# Changing a minibinder against barstar, round by round

The target was barstar (barnase inhibitor) from Candidatus Accumulibacter.

Target sequence: MSHDGLLATLEDADAAGVFQLPAHCRGAVRRAAAEAGFACFEVSLADCSRLDQALARLGNGLDFPGWYGHNLDALKDCLTDLSWVEAAGYVLFIDHAGPFLVREPESFAVLEEVLAVAVAEWRALGYPMWIFFDAQATGLAAFAATG

Starting minibinder sequence: MSDEEYVEELIRRIVELARRRGFEVVEPSSREEYRRRRRELVEGGERNVHRPLFELARDPEVRELFREVYRVRRRISPPFGFLRRPTDLILRPR

Folding the sequences together gives this model.
């Protein structure tokens, strides 16, 4: 996909969602997001065995405020705030999610649901929020830039 | 009219629609004031501080205003977002 096609896709809030992203596409997405004025965040779930560990990783990676209580409601509140970030949109890369998914599939499912809700809320306001997993997660669509 | 003035006009229309729908609209004077007010609400037990704003945005007329604000802000030279955003508004039930 061309850089301009990728940029146009990323800027389309109606296309935004939670996807799997092939590893070789990550650099191109990061570059297009930067050009669009989007904030990019990278979070690793390596060695996470519990949901609270994953929530802590997310809070640290997105610079959540000190009142963040490390629970799913707090995650949703912070993801739909982001007032400490000046950006035209948001890209979150979540790496090494595969082992967490295998070990804690129910926890992964509720996490993914909260992420999808946050994306939908930003979409209603016209702001693109893109969340990309590096691991093949059951039920997640692969990102396909049709540009 | 400049793009900056147009953004403010569009946000004022969102505020008017919110008030017509029965919301109290708090308009913080700065992003710092917005963060302070949001923190106070959350520490006081409020959940889903932006739920009323997201509910309002489901109205097609309001959704189009949000989208137009976004498009106009994108035309203003970087750094993007020095103008206030619709999410700098806090809507409260009356």
């Amino acid at each position: 996909m061309s850089h301009d096609g990728l940029l146009a896709t990323l800027e389309d809030a109606d296309a935004a969602g939670v996807f799997q992203l092939p590893a070789h596409c990550r650099g191109a997405v990061r570059r297009a997001a930067a050009e669009a004025g989007f904030a990019c965040f990278e979070v690793s779930l390596a060695d996470c065995s519990r949901l609270d560990q994953a929530l802590a990783r997310l809070g640290n990676g997105l610079d959540f405020p000190g009142w963040y209580g490390h629970n799913l409601d707090a995650l949703k509140d912070c993801l739909t705030d982001l007032s400490w970030v000046e950006a035209a949109g948001y890209v979150l890369f979540i790496d090494h999610a595969g082992p967490f998914l295998v070990r804690e599939p129910e926890s992964f499912a509720v996490l993914e649901e909260v992420l999808a809700v946050a994306v939908a809320e930003w979409r209603a306001l016209g702001y693109p929020m893109w969340i990309f997993f590096d691991a093949q997660a059951t039920g997640l669509a692969a990102f396909a830039a049709t540009g | 009219m400049s793009d900056e003035e147009y953004v403010e006009e569009l946000i004022r229309r969102i505020v008017e629609l919110a008030r017509r729908r029965g919301f109290e609209v708090v308009e913080p004077s700065s992003r710092e004031e917005y963060r302070r007010r949001r923190r106070e609400l959350v520490e006081g037990g409020e959940r889903n501080v932006h739920r009323p704003l997201f509910e309002l945005a489901r109205d097609p007329e309001v959704r189009e205003l949000f989208r137009e604000v976004y498009r106009v802000r994108r035309r203003i030279s970087p750094p993007f977002g020095f103008l206030r955003r619709p999410t700098d508004l806090i809507l409260r039930p009356r």

All structures and binding effects described here were predicted by computation, and none was measured.

Round 1. Arg35Lys, in the binder's second helix, improved predicted binding and became the running best. The arginine had rested against target Ser83 and hydrogen-bonded to its backbone, whereas the lysine made no lasting contact. Binder Arg31 gained packing against target Glu86, so the benefit may have been indirect.

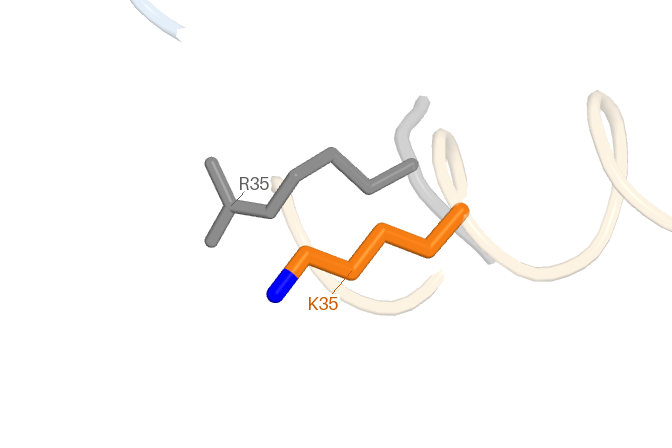
Arg35Lys, with the old binder laid onto the new pose, the old side chain gray and the new one orange; target residues, blue in close-ups, are too distant to appear here. Throughout, dashed lines are the polar contacts of just the one model drawn; some don't hold up in repeat predictions, and the text doesn't count them.

Round 2. Arg85Asp, in a loop near the binder's C-terminus, greatly reduced predicted binding. Arg85 had hydrogen-bonded to the backbone of target Ala87, and the variant could not be placed reliably. Aspartate is short and negative, so repulsion from nearby target Glu86 is a plausible cause.

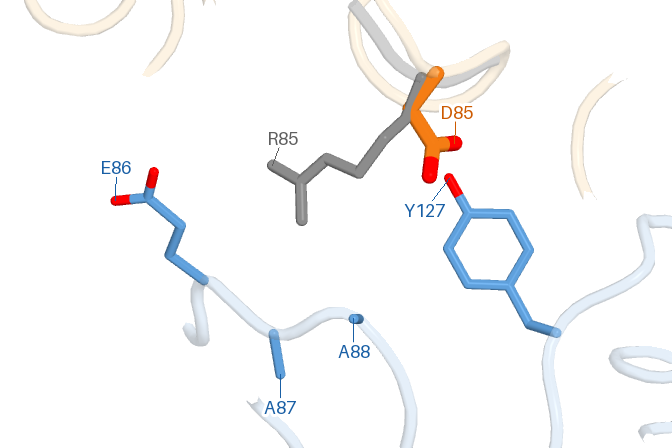
Arg85Asp laid onto the earlier pose, beside target Glu86, Ala87, Ala88 and Tyr127.

Round 3. With Arg85Thr at the same position, predicted binding was weaker. Threonine traded the bond to target Ala87 for one to Tyr127, while binder Pro86 and Thr87 lost their packing against target Tyr127 and Trp122, respectively. Both replacements suggest that arginine's reach or positive charge suited this spot, and it stayed.

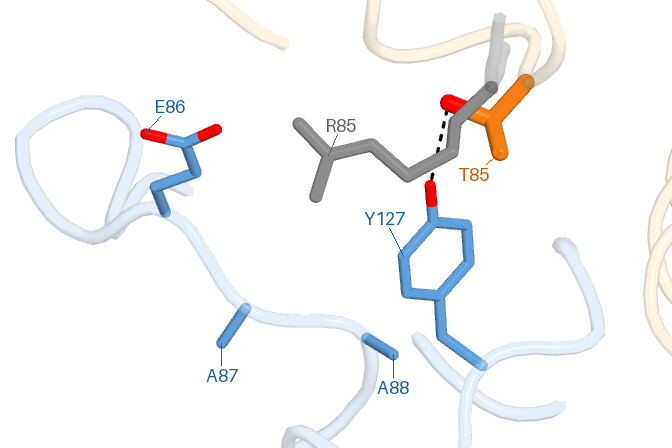
Arg85Thr with target Glu86, Ala87, Ala88 and Tyr127.

Round 4. Ala57Ile, in the binder's third helix, lowered predicted affinity. Alanine had only grazed target Ala124 and Leu125, and isoleucine pressed against both. However, binder Phe54 and Thr87 lost contact with target Trp122, as did binder Pro86 with target Tyr127. The branched side chain may have disturbed the surrounding fit.

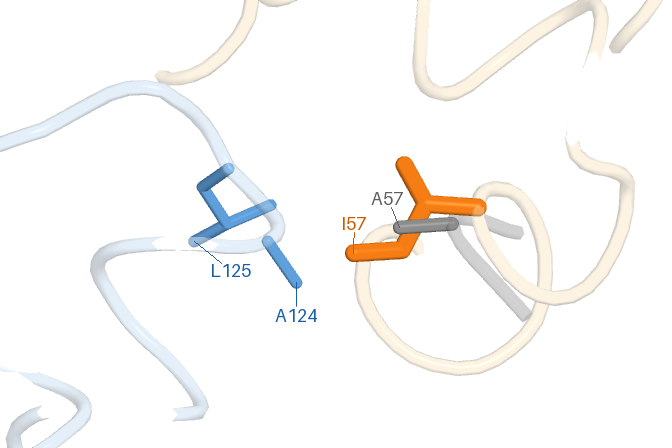
Ala57Ile beside target Ala124 and Leu125.

Round 5. Phe66Lys, in the binder's fourth helix, was predicted to diminish binding sharply. The phenyl ring had lain against target Leu125, and no dependable complex emerged with lysine. A charged group was probably a poor cover for that hydrophobic side chain.

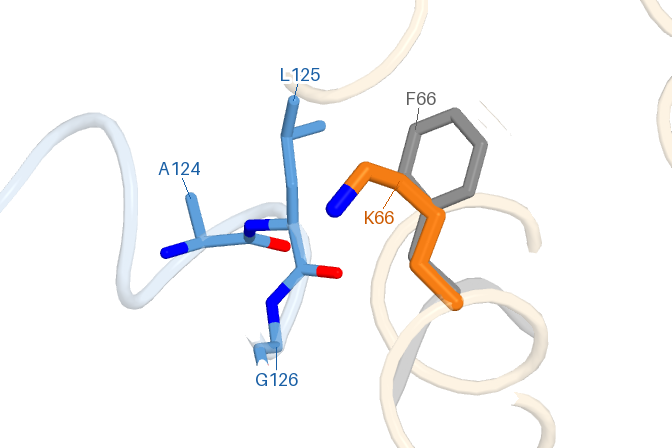
Phe66Lys laid onto the earlier pose, near target Ala124, Leu125 and Gly126.

Round 6. Next door, Arg67Ile made predicted binding much weaker. Arginine had formed a salt bridge with target Asp14 and a hydrogen bond to the backbone of target Arg123. Isoleucine's side chain can do neither and merely brushed target Leu125 and Gly126, which likely explains the loss.

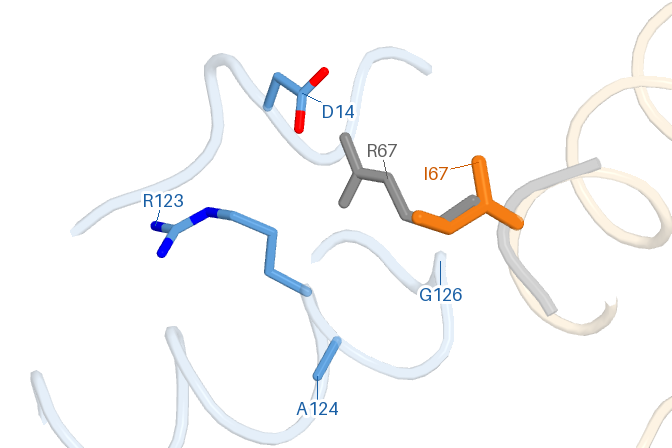
Arg67Ile with target Asp14, Arg123, Ala124 and Gly126.

Round 7. Tyr34Arg in the second helix and Arg47Tyr in the following loop together reduced predicted binding severely. Binder Tyr34 had leaned on target Ser83, and binder Arg47 on target Trp67. The variant's placement was uncertain, and the damage could not be assigned to either change alone.

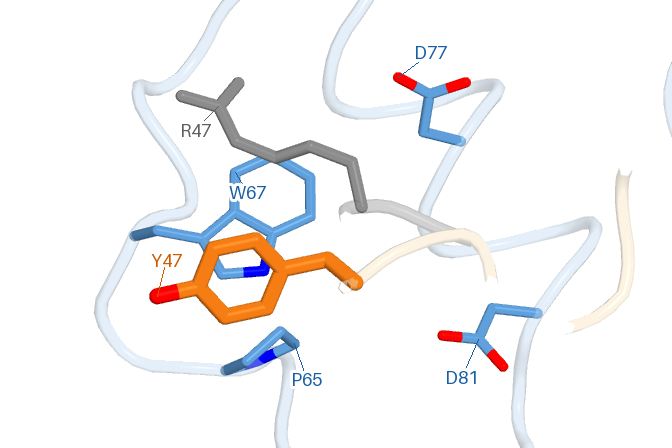
Arg47Tyr laid onto the earlier pose, with target Pro65, Trp67, Asp77 and Asp81.

Round 8. His50Tyr, in the third helix, left predicted affinity far lower. Histidine had hydrogen-bonded to the backbone of target Asp81 while nestling among Asp81, Ser83 and Trp122. Tyrosine gave no trustworthy binding arrangement, perhaps because its longer side chain could not fit that space and keep the bond.

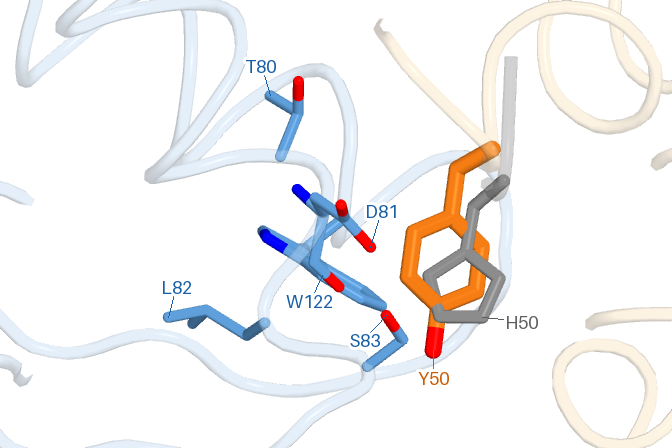
His50Tyr laid onto the earlier pose, among target Thr80, Asp81, Leu82, Ser83 and Trp122.

Round 9. After Leu53His, a turn further along the helix, predicted binding was essentially unchanged, and the running best kept leucine. Packing against target Leu125 dwindled to a light touch. Binder Pro86 and Thr87 also lost the same contacts as in rounds 3 and 4, suggesting that those losses alone did not explain the earlier declines.

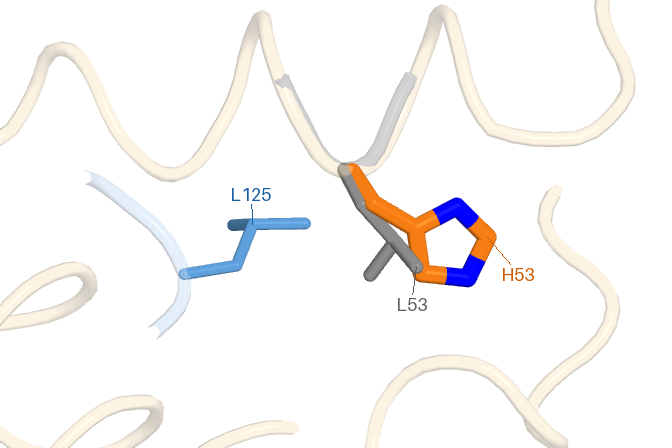
Leu53His beside target Leu125.

Round 10. With Phe54Arg, also in the third helix, the modelled interface deteriorated greatly. Phenylalanine had fitted against target Thr80, Glu121, Trp122 and Leu125. Arginine added a salt bridge to Glu121 and a hydrogen bond to the Thr80 backbone, but lost Trp122, and the packing by binder Pro86 and Thr87 slipped again. The new polar bonds apparently could not replace an aromatic ring in this partly hydrophobic site.

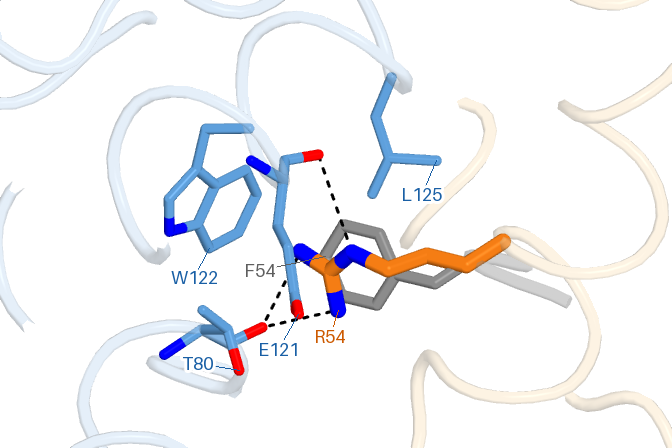
Phe54Arg with target Thr80, Glu121, Trp122 and Leu125.

Round 11. Arg38Gln, in the second helix, strongly reduced predicted binding. Arginine had stretched across target Ser83 and Trp84, while glutamine reached only Ser83, adding a hydrogen bond there. Binder Asn48 and Val49 lost their packing with target Asp81 and Ser83, and binder Thr87 lost a hydrogen bond to target Tyr127. Shortening this side chain seems to have loosened a wider area.

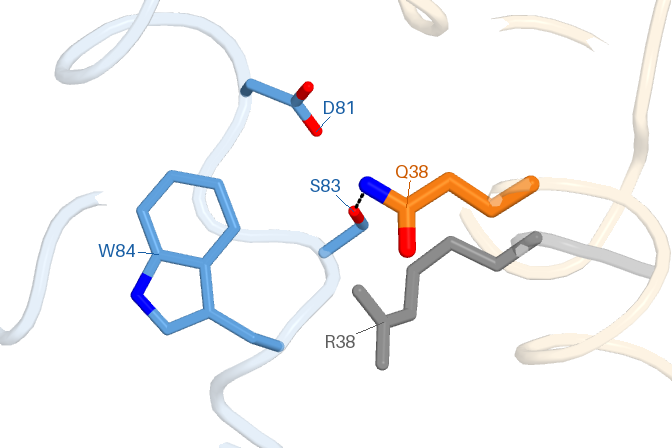
Arg38Gln near target Asp81, Ser83 and Trp84.

Round 12. Arg38Met gave much weaker predicted binding. The variant had no reliable placement to compare with arginine's contacts at target Ser83 and Trp84. Since neither a polar nor a hydrophobic neutral residue served, arginine's length and flat, charged tip probably mattered.

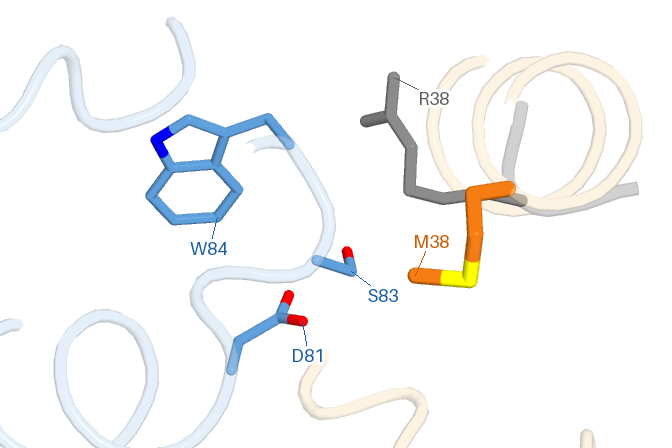
Arg38Met laid onto the earlier pose, near target Asp81, Ser83 and Trp84.

Round 13. Tyr70Gln, in the fourth helix, was predicted to boost binding and joined Arg35Lys in the running best. Tyrosine had sat against target Gly126 and Pro128. Glutamine settled against Gly126 and Tyr127 and hydrogen-bonded to the Gly126 backbone, although binder His50 lost its packing with target Asp81. A flexible amide may suit this stretch of target backbone better than a bulky ring.

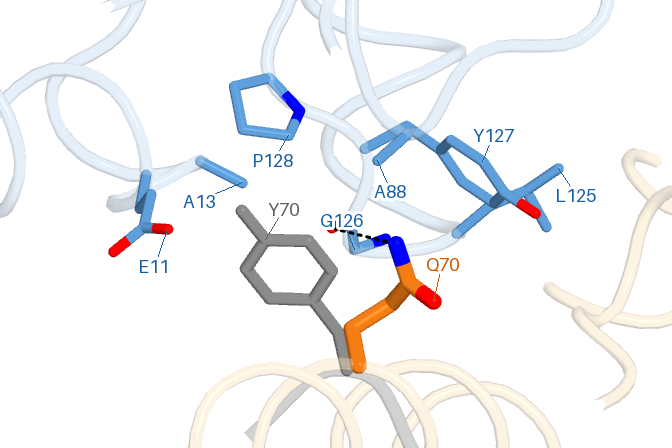
Tyr70Gln with target residues including Ala88, Gly126, Tyr127 and Pro128.

Round 14. Pairing Arg31Glu in the second helix with Pro86Tyr in the C-terminal loop made predicted affinity much lower. The salt bridge from binder Arg31 to target Glu86 gave way to two neighboring negative charges. Binder Tyr86 kept proline's contact with target Tyr127 and added Leu125, but binder Arg38 lost interactions with target Ser83 and Trp84, and binder Arg85 with Tyr127. Repulsion is a plausible contributor, though neither change was tried alone.

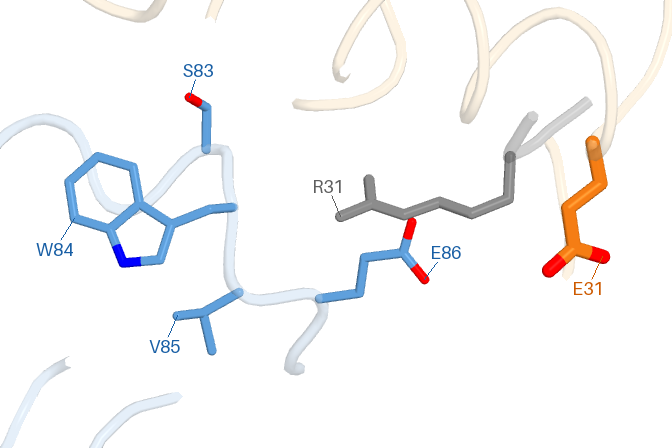
Arg31Glu beside target Ser83, Trp84, Val85 and Glu86.

Round 15. Phe66Trp and Gln70His, both in the fourth helix, greatly diminished predicted binding. Tryptophan still covered target Leu125, and histidine still lay against target Gly126 and Tyr127. The hydrogen bond from position 70 shifted from the Gly126 backbone to that of Leu125, and binder Thr87 lost a backbone hydrogen bond with target Tyr127. These modest differences did not explain so large a drop or single out either change.

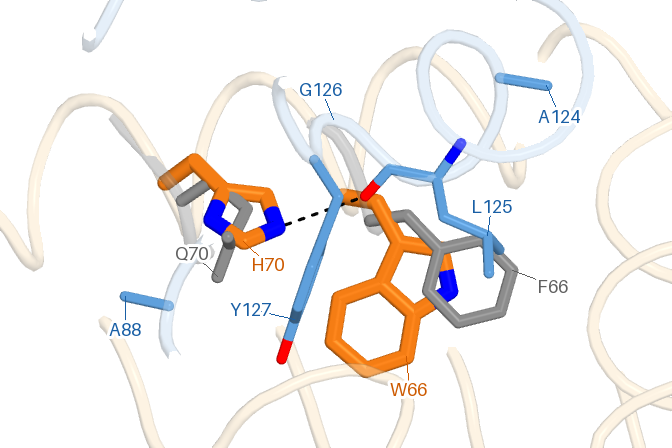
Gln70His and Phe66Trp with target Ala88, Ala124, Leu125, Gly126 and Tyr127.

Round 16. When Val42Ile in the second helix was combined with Phe54Arg, the modelled interface deteriorated sharply. Neither residue at binder position 42 held a steady contact. Arg54 again exchanged packing against target Trp122 for polar bonds to Thr80 and Glu121. Binder His50 regained packing with target Asp81, but binder Arg31 let go of target Glu86, and binder Arg38 of target Trp84. Round 10 makes Phe54Arg the likelier cause.

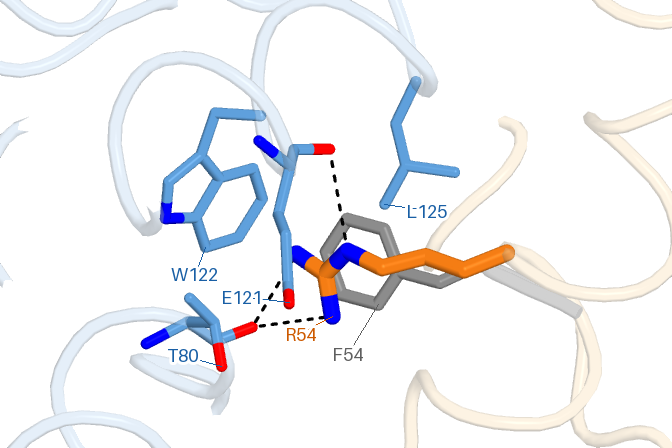
Phe54Arg among target Thr80, Glu121, Trp122 and Leu125.

Round 17. Phe54Tyr together with the loop change Phe80Gln gave stronger predicted binding, and both entered the running best. Tyrosine kept a ring against target Thr80, Glu121 and Leu125 and added a hydrogen bond to the Thr80 backbone, while giving up Trp122. Binder His50 shifted its packing from target Ser83 to Asp81, binder Val49 lost a backbone hydrogen bond to Asp81, and binder Arg51 lost a salt bridge to target Asp77. A ring that also hydrogen-bonds is an appealing explanation, since binder position 80 made no persistent contact before or after, but the two changes were not separated.

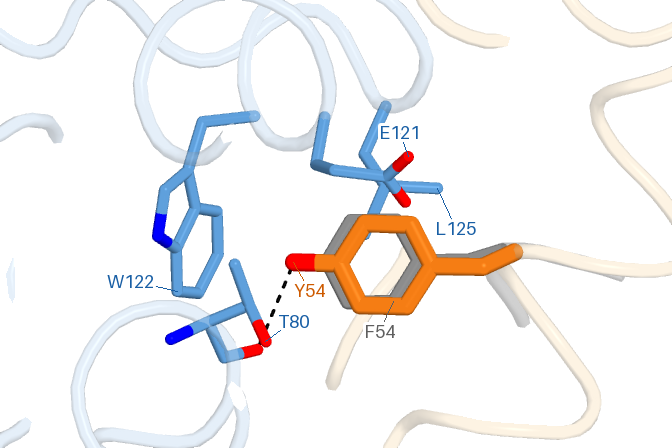
Phe54Tyr with target Thr80, Glu121, Trp122 and Leu125.

Round 18. Tyr54Trp reduced predicted binding, so tyrosine stayed. Tryptophan kept the bond to target Thr80, recovered Trp122 and reversed the previous round's shifts at binder Val49, His50 and Arg51. Binder Pro86, meanwhile, came away from target Tyr127. The larger ring may have fitted less comfortably, though the contacts gave no clear reason.

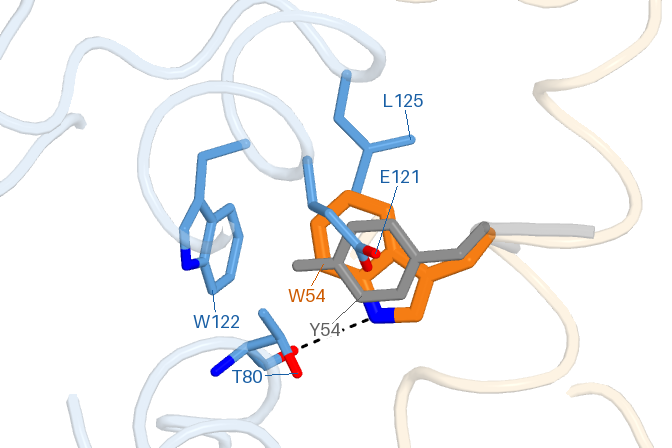
Tyr54Trp with target Thr80, Glu121, Trp122 and Leu125.

The best design overall came from round 17 and carried Arg35Lys, Phe54Tyr, Tyr70Gln and Phe80Gln. Its predicted binding was much stronger than the starting design's, and its interface was modelled with confidence.

Final sequence: MSDEEYVEELIRRIVELARRRGFEVVEPSSREEYKRRRRELVEGGERNVHRPLYELARDPEVRELFREVQRVRRRISPPQGFLRRPTDLILRPR

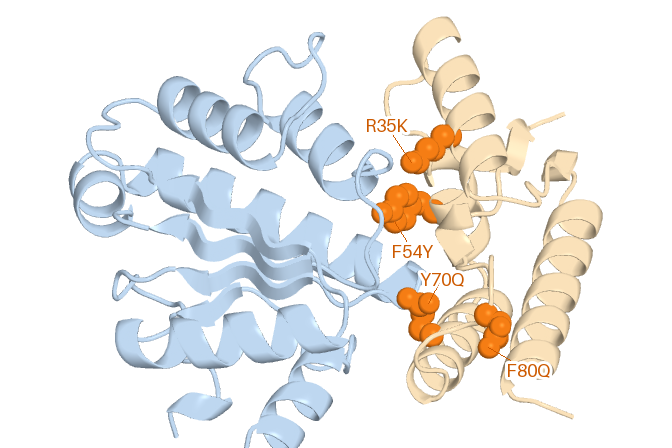
The final complex, with the target pale blue, the binder pale orange and the side chains that differ from the start as orange spheres.

Around target Leu125, the predictions favor medium-sized aromatic rings: tyrosine at binder position 54, where it also bonds to the backbone of target Thr80, and phenylalanine at 66. A small alanine is preferred at nearby position 57. They also favor polar side chains that meet the target's backbone, with binder His50 at target Asp81 and binder Gln70 at target Gly126.

Elsewhere, the predictions favor long, positive side chains. In the final model, binder Arg31 and Arg85 paired with target Glu86, binder Arg67 paired with target Asp14, and binder Arg38 lay across target Ser83 and Trp84, while binder residues 85 to 87 gathered around target Tyr127. The predictions argue against shortening those arginines, placing acids near target Glu86, putting positive charge at binder positions 54 or 66, and adding bulk at 50, at 57 or beyond tyrosine at 54, even when the substitute makes extra contacts.